# Mutations in a minibinder against a Eubacteriales cupin domain protein

The target is a cupin domain protein from Eubacteriales.

Target sequence: MNLNNNDIIKVANIDNIDEGKEIIAMNKKFKTICFVFDVGKGLPNHTHNGYASVLVYDGSVSLEFVNGEKYELNKGDFMPFDARIEHNVIARSKSKVLVTISESLAE

Starting binder: QKMTAEELLREIAYWGRRFDEDPGDEEARRMLVRLSTELFHLALLMNSEEIRRLRRRRREIVRGASDYVQENFEFLYYFGNN

Predicted starting complex, target first:
């Protein structure tokens, strides 16, 4: 049992996040991170042993999976996915995105 | 056996050079994805000072880094509020 309360339970205003990343939700079951990407930047090919989603708060990104599927996401788009499949995220314009990742699946 | 961030950087430098020398080296590609995944998850929980230290260590350890290794560090720009 984890007795440390590192949970983040507070109102986050995404308009006030201007650069970098900020963890805006953290608990036993999931984390949500706000990333601010300059055009052409993003996350490299990687995995997470769980499920995830991307919400494009502002701007536009592409989400590409190793199986060849590619999704162009624009402001307001929400895309849930299996993060165990190798993927990347690349900003097509200056963007803010909310990424939620689940707790890691049991082995 | 979790590797430290420094150990991960050294491995990324090695496998990155192999990949740049032979982009068809599927073993190197898979190792780089695995190493980048581990580094990404470590960095996700680091604060701004830890990220700045990691970026300094990266420059020291991976001097003359390959193109692929450089791409694998782009996410560090976006970790931590600077």

All structures and binding changes here are computed predictions, not measurements.

## V33->I + L44->A

On binder helix 2, V33 rests against target N45 and E86, while L44 packs against target I33 and F35 and hydrogen-bonds through its backbone to target K21. This mutant merits a look because it is predicted to impair binding severely. No reliable pose emerges. Alanine may leave a hydrophobic patch uncovered, though the two mutations cannot be separated.

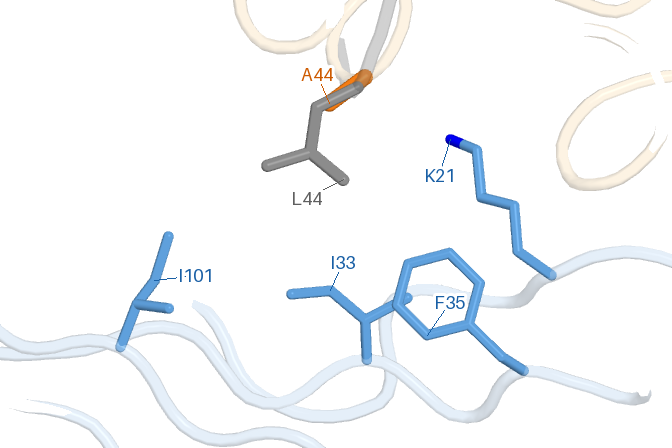
L44->A overlaid on the earlier pose, with the old side chain gray, the new one orange and target K21, I33, F35 and I101 blue. Each close-up shows one of several predicted models, with close polar atoms joined by dashes; the description keeps to bonds found in a majority of the models.

## L44->K + F79->S

Binder L44 covers target I33 and F35, and F79, on helix 4, touches target K21 and F35. Think of this pair as a large predicted downgrade to binding. Its placement is uncertain, plausibly because polar side chains replace two hydrophobic contacts.

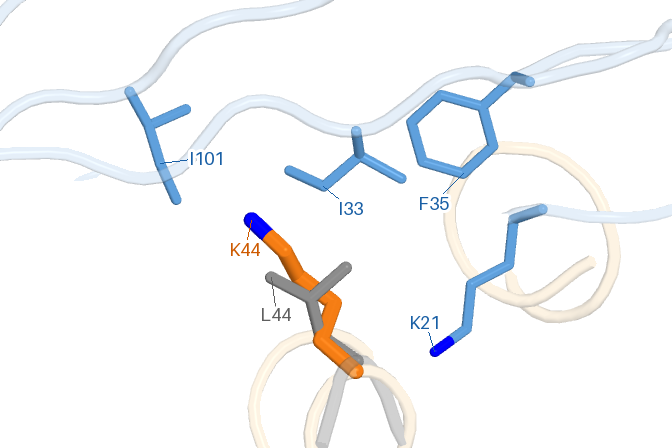
L44->K overlaid on the earlier pose, near target K21, I33 and F35.

## A43->Q + Y78->F

On helix 2, A43 grazes target K21. On helix 4, Y78 contacts target G20, F37 and K41 and shares a backbone hydrogen bond with target K21. Evaluated together, the mutations hurt predicted binding. Without a dependable pose, the added glutamine bulk and the missing hydroxyl both remain possible causes.

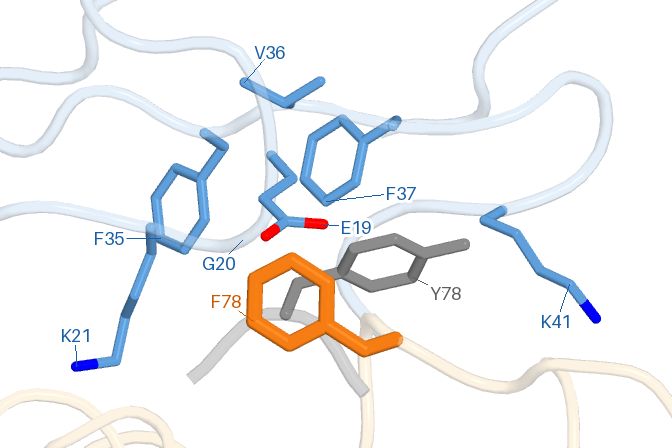
Y78->F near target G20, K21, F37 and K41.

## V33->A + Y77->G

Binder V33 meets target N45 and E86, whereas Y77, on helix 4, has no stable partner. This pair hurts predicted binding badly, and the complex is poorly defined. Alanine offers less packing surface, and glycine may loosen the helix.

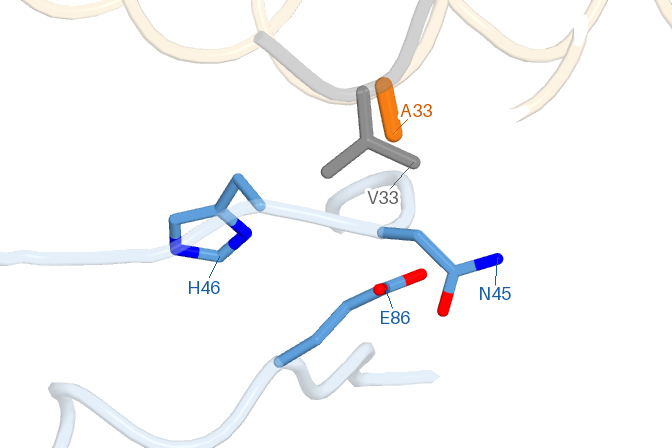
V33->A overlaid on the earlier pose, near target N45, H46 and E86.

## T37->S + M46->F

On helix 2, T37 packs against target T47 and hydrogen-bonds to its backbone. Binder loop residue M46 brushes target K21. Set against the baseline, this mutant is predicted to bind more strongly, and it becomes the new baseline.

S37 keeps the hydrogen bond without the packing, and F46 makes no lasting contact. Binder L45 now reaches target M26 and Y77 bonds to target D38, although L44 loses its bond to target K21. The smaller serine may let the helix settle differently, but neither mutation is tested alone.

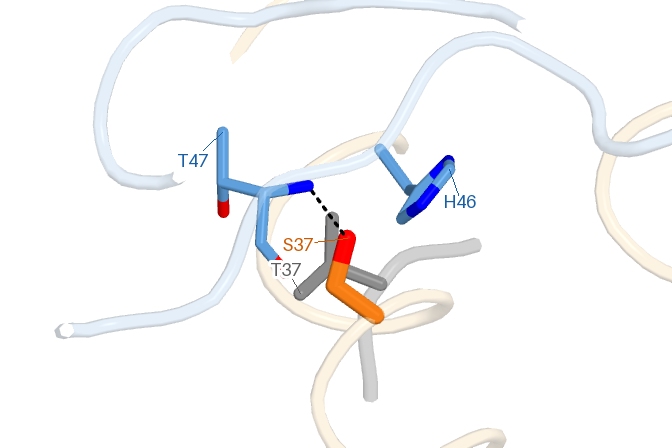
T37->S beside target H46 and T47.

## V33->L + Y78->P

Binder V33 now touches target N45, H46 and E86. Y78 spans target G20, K21, F35, F37, G42 and L43, bonding to the backbones of K21 and G42. The pair is of interest because it impairs predicted binding. The pose shifts, L33 trades target N45 for T47, and P78 retains only target F35. Lost coverage may contribute.

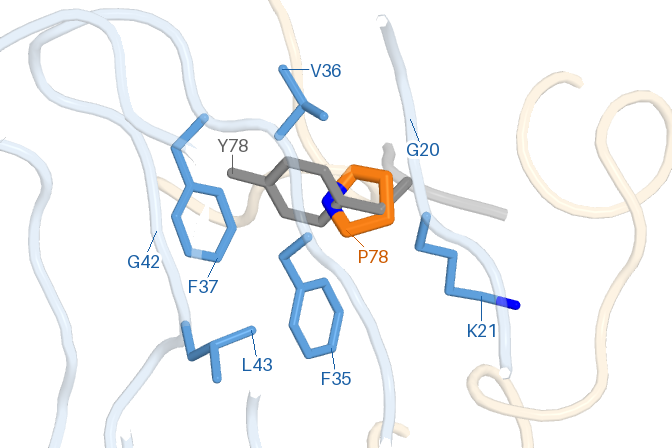
Y78->P near target K21, F35, F37 and G42.

## L44->A + Y78->F

Binder L44 sits against target I33, and Y78 bonds to the backbone of target G42. Together, these mutations are a major downgrade to predicted binding. No trustworthy pose is found. Alanine shortens a hydrophobic contact, and phenylalanine lacks the hydroxyl that probably makes the bond.

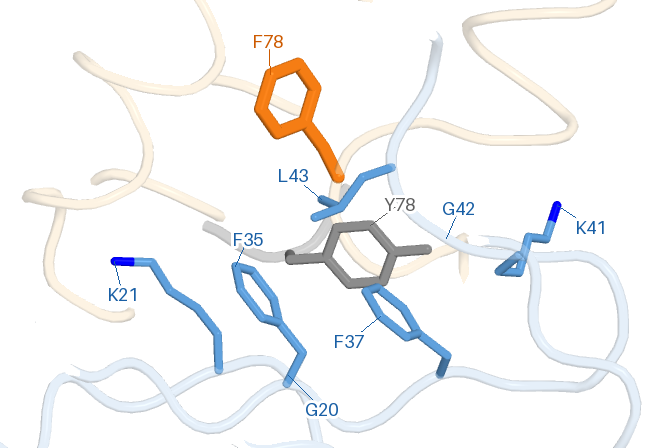
Y78->F near target F35, F37, G42 and L43.

## K2->E + N81->Y

Both are binder loop positions: K2 has no regular target contact, and N81 skims target E19. On evaluation, the pair hurts predicted binding. E2 remains unengaged and Y81 packs against target E19, but Y78 loses its packing on target K21 and F35 and its bond to G42. The new ring may disturb its neighbor.

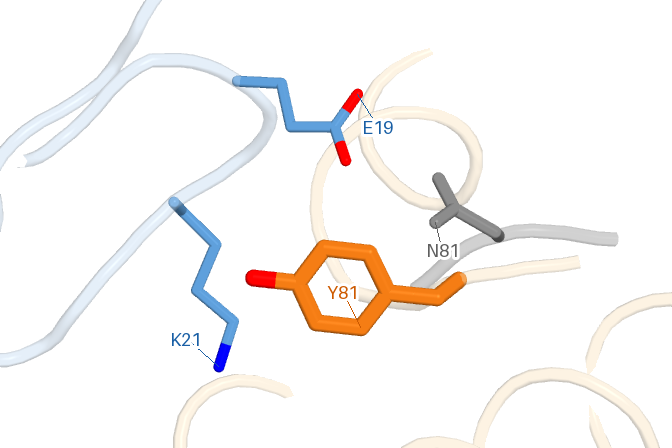
N81->Y beside target E19 and K21.

## V33->Y + Y78->T

Binder V33 lies against target N45, H46 and E86, while Y78 covers the surface around target F35 and F37. This combination sharply reduces predicted binding and leaves the pose unresolved. Tyrosine may crowd position 33, and β-branched threonine may suit helix 4 poorly.

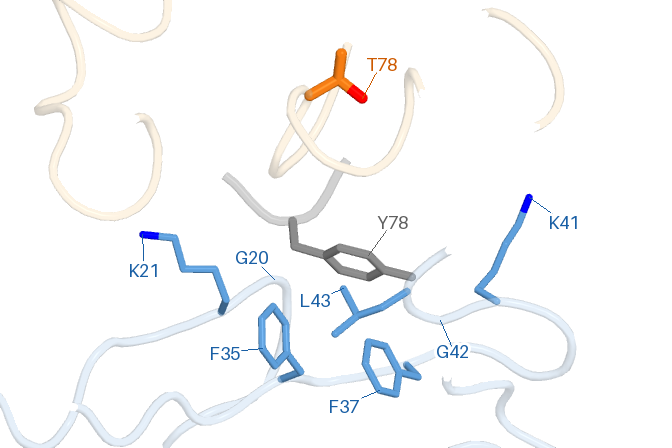
Y78->T overlaid on the earlier pose, near target F35, F37 and G42.

## L44->F + Y78->Q

Binder L44 touches target I33, and Y78 lies across target F35, F37 and L43. Relative to the baseline, this mutant is a weaker predicted binder. F44 reaches target I33, F35, L43 and I101, and Q78 keeps the bond to target G42. However, binder H41 and Y77 lose their bonds to target T47 and D38, suggesting that the extra packing comes at a cost elsewhere.

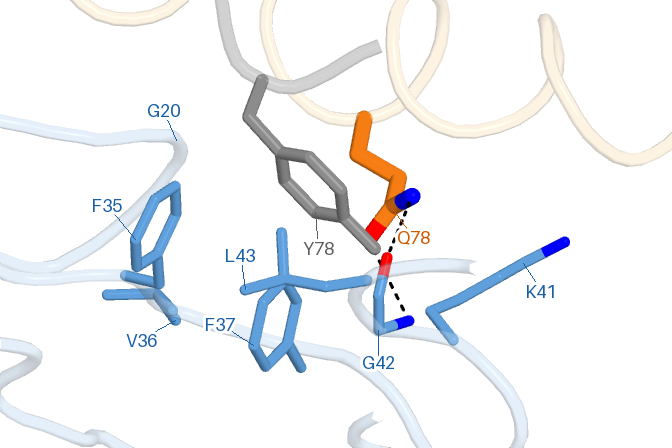
Y78->Q near target F37, K41 and G42.

## N72->R + F75->W

N72 and F75, on helix 4, each make only glancing contact with target P44. The pair deserves attention because it improves predicted binding, and both mutations enter the baseline. R72 also brushes target N45, and W75 target L43. Binder L44 gains target I23, while Y77 loses its bond to target D38. The larger side chains may fit this edge better, though such light contacts explain little.

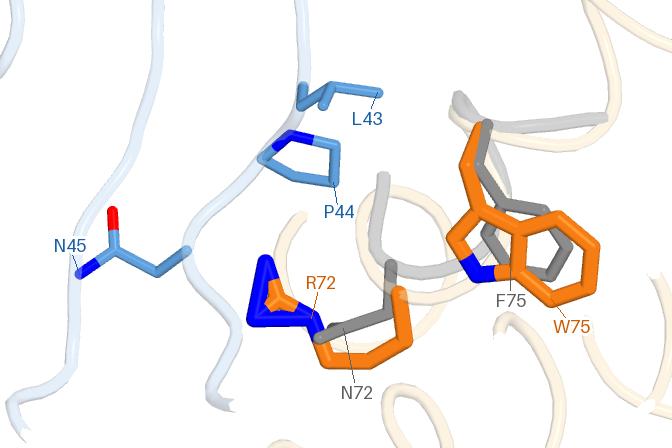
N72->R + F75->W beside target L43, P44 and N45.

## S36->Q + Y78->P

S36, on helix 2, has no consistent partner, while Y78 retains its broad contact from target G20 to L43. This mutant counts as a predicted downgrade to binding. Q36 packs against target P44 and bonds to the N45 backbone, but the pose moves. P78 touches only target F37 and L43, and losing its backbone bond to target K21 may matter.

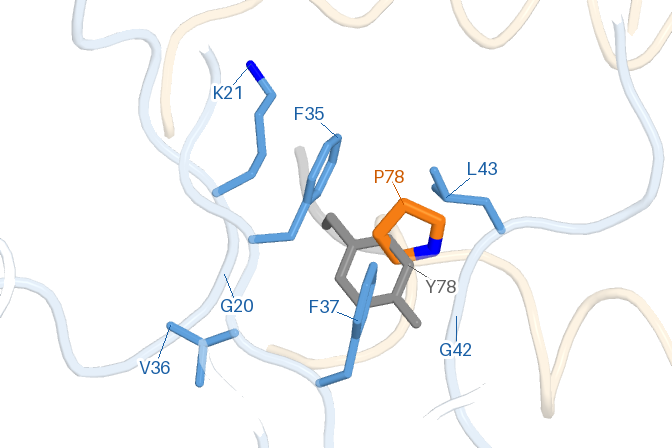
Y78->P near target K21, F37 and L43.

## I12->V + Y78->P

I12, on helix 1, makes no persistent target contact, and Y78 bonds to target K21 and G42. Evaluation shows a steep fall in predicted binding. V12 stays off the interface, and P78 keeps only its packing on target G20. Again the K21 bond is absent, and valine might also alter the binder's internal packing.

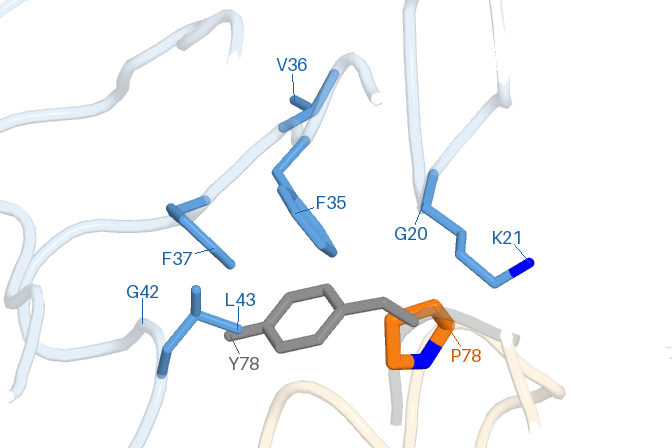
Y78->P near target G20, K21 and G42.

## R57->A + Y78->P

R57, on helix 3, does not steadily engage the target, whereas Y78 covers target G20, K21, F35 and their neighbors. This pair helps predicted binding and becomes the baseline.

A57 remains disengaged. P78 packs against target G20 and F35 and, unlike in the other proline mutants, keeps the backbone bond to target K21, presumably through its carbonyl. Binder L44 also regains its bond to that residue, and F40 gains target L43. Proline's outcome evidently depends on its context, but the contacts do not reveal how A57 contributes.

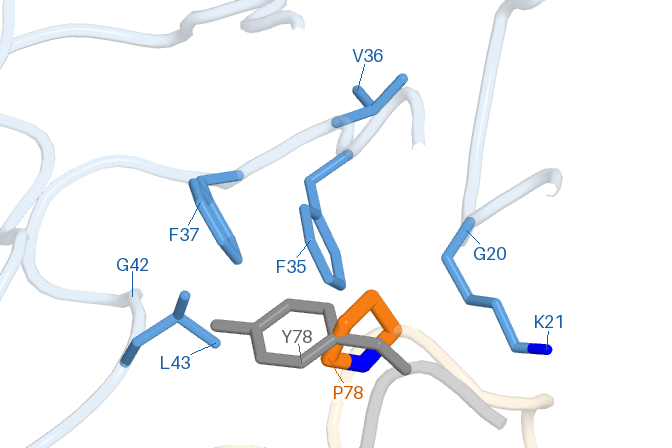
Y78->P near target G20, K21 and F35.

## S37->N + P78->R

Binder S37 bonds to the target T47 backbone, and P78 contacts target G20, K21 and F35. Against the baseline, this mutant is predicted to bind far more weakly. N37 adds a second bond to target T47, but R78 only skims target K41 and P44. The pose shifts, and binder R29 loses its salt bridge to target E86. Arginine may fit poorly between the target's two nearby lysines.

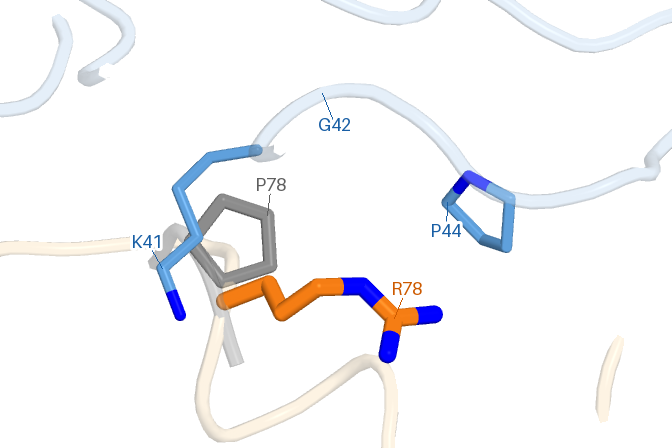
P78->R with the old binder overlaid on the new pose, near target K41, G42 and P44.

## S37->T + P78->Q

Binder S37 holds the target T47 backbone, while P78 sits against target G20 and F35. The pair is notable because it greatly impairs predicted binding. No credible pose results. Restoring threonine's methyl group or removing proline's rigidity could each upset the fit.

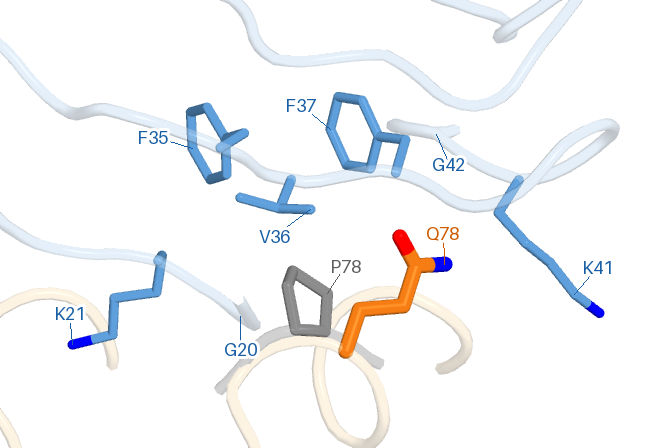
P78->Q near target G20, K21 and F35.

## What the predictions favor

The best design carries T37->S + M46->F + R57->A + N72->R + F75->W + Y78->P. It is predicted to bind far better than the starting binder, with a confidently modelled interface.

Final binder: QKMTAEELLREIAYWGRRFDEDPGDEEARRMLVRLSSELFHLALLFNSEEIRRLRRARREIVRGASDYVQERFEWLYPFGNN

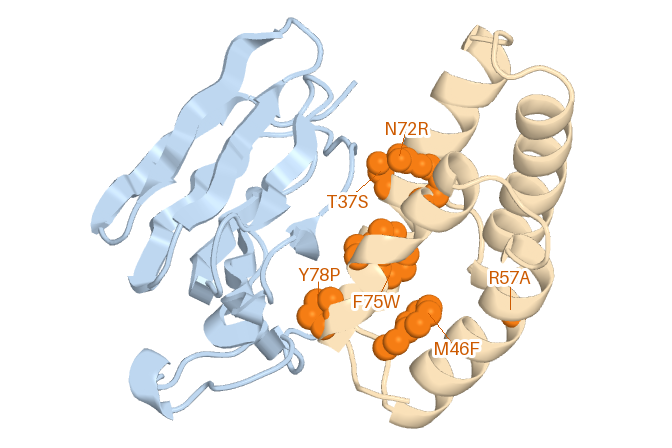
The final complex, with the target pale blue, the binder pale orange and the mutated side chains as orange spheres.

The predictions favor hydrophobic side chains along binder helix 2: F40 against target F35 and L43, L44 against target I33, and L45 against target M26. At the helix's other end, compact V33 meets target H46 and E86, and positively charged R29 pairs with target E86. Small, polar S37 and H41 both bond to the target T47 backbone.

On helix 4, binder E71, E74 and W75 surround target P44, and R72 bonds to the target N45 backbone. Acidic E74 pairs with target K41, and the Y77 side chain bonds to target D38. Target K21 packs against binder F79 and takes backbone bonds from positions 44 and 78. Position 78 favors tyrosine, or proline where that backbone bond survives.

The predictions discourage replacing binder V33 or L44, or placing F, T, Q or R at position 78, although every such mutation is tested alongside another. Extra local contacts are not enough when the pose moves or established bonds disappear.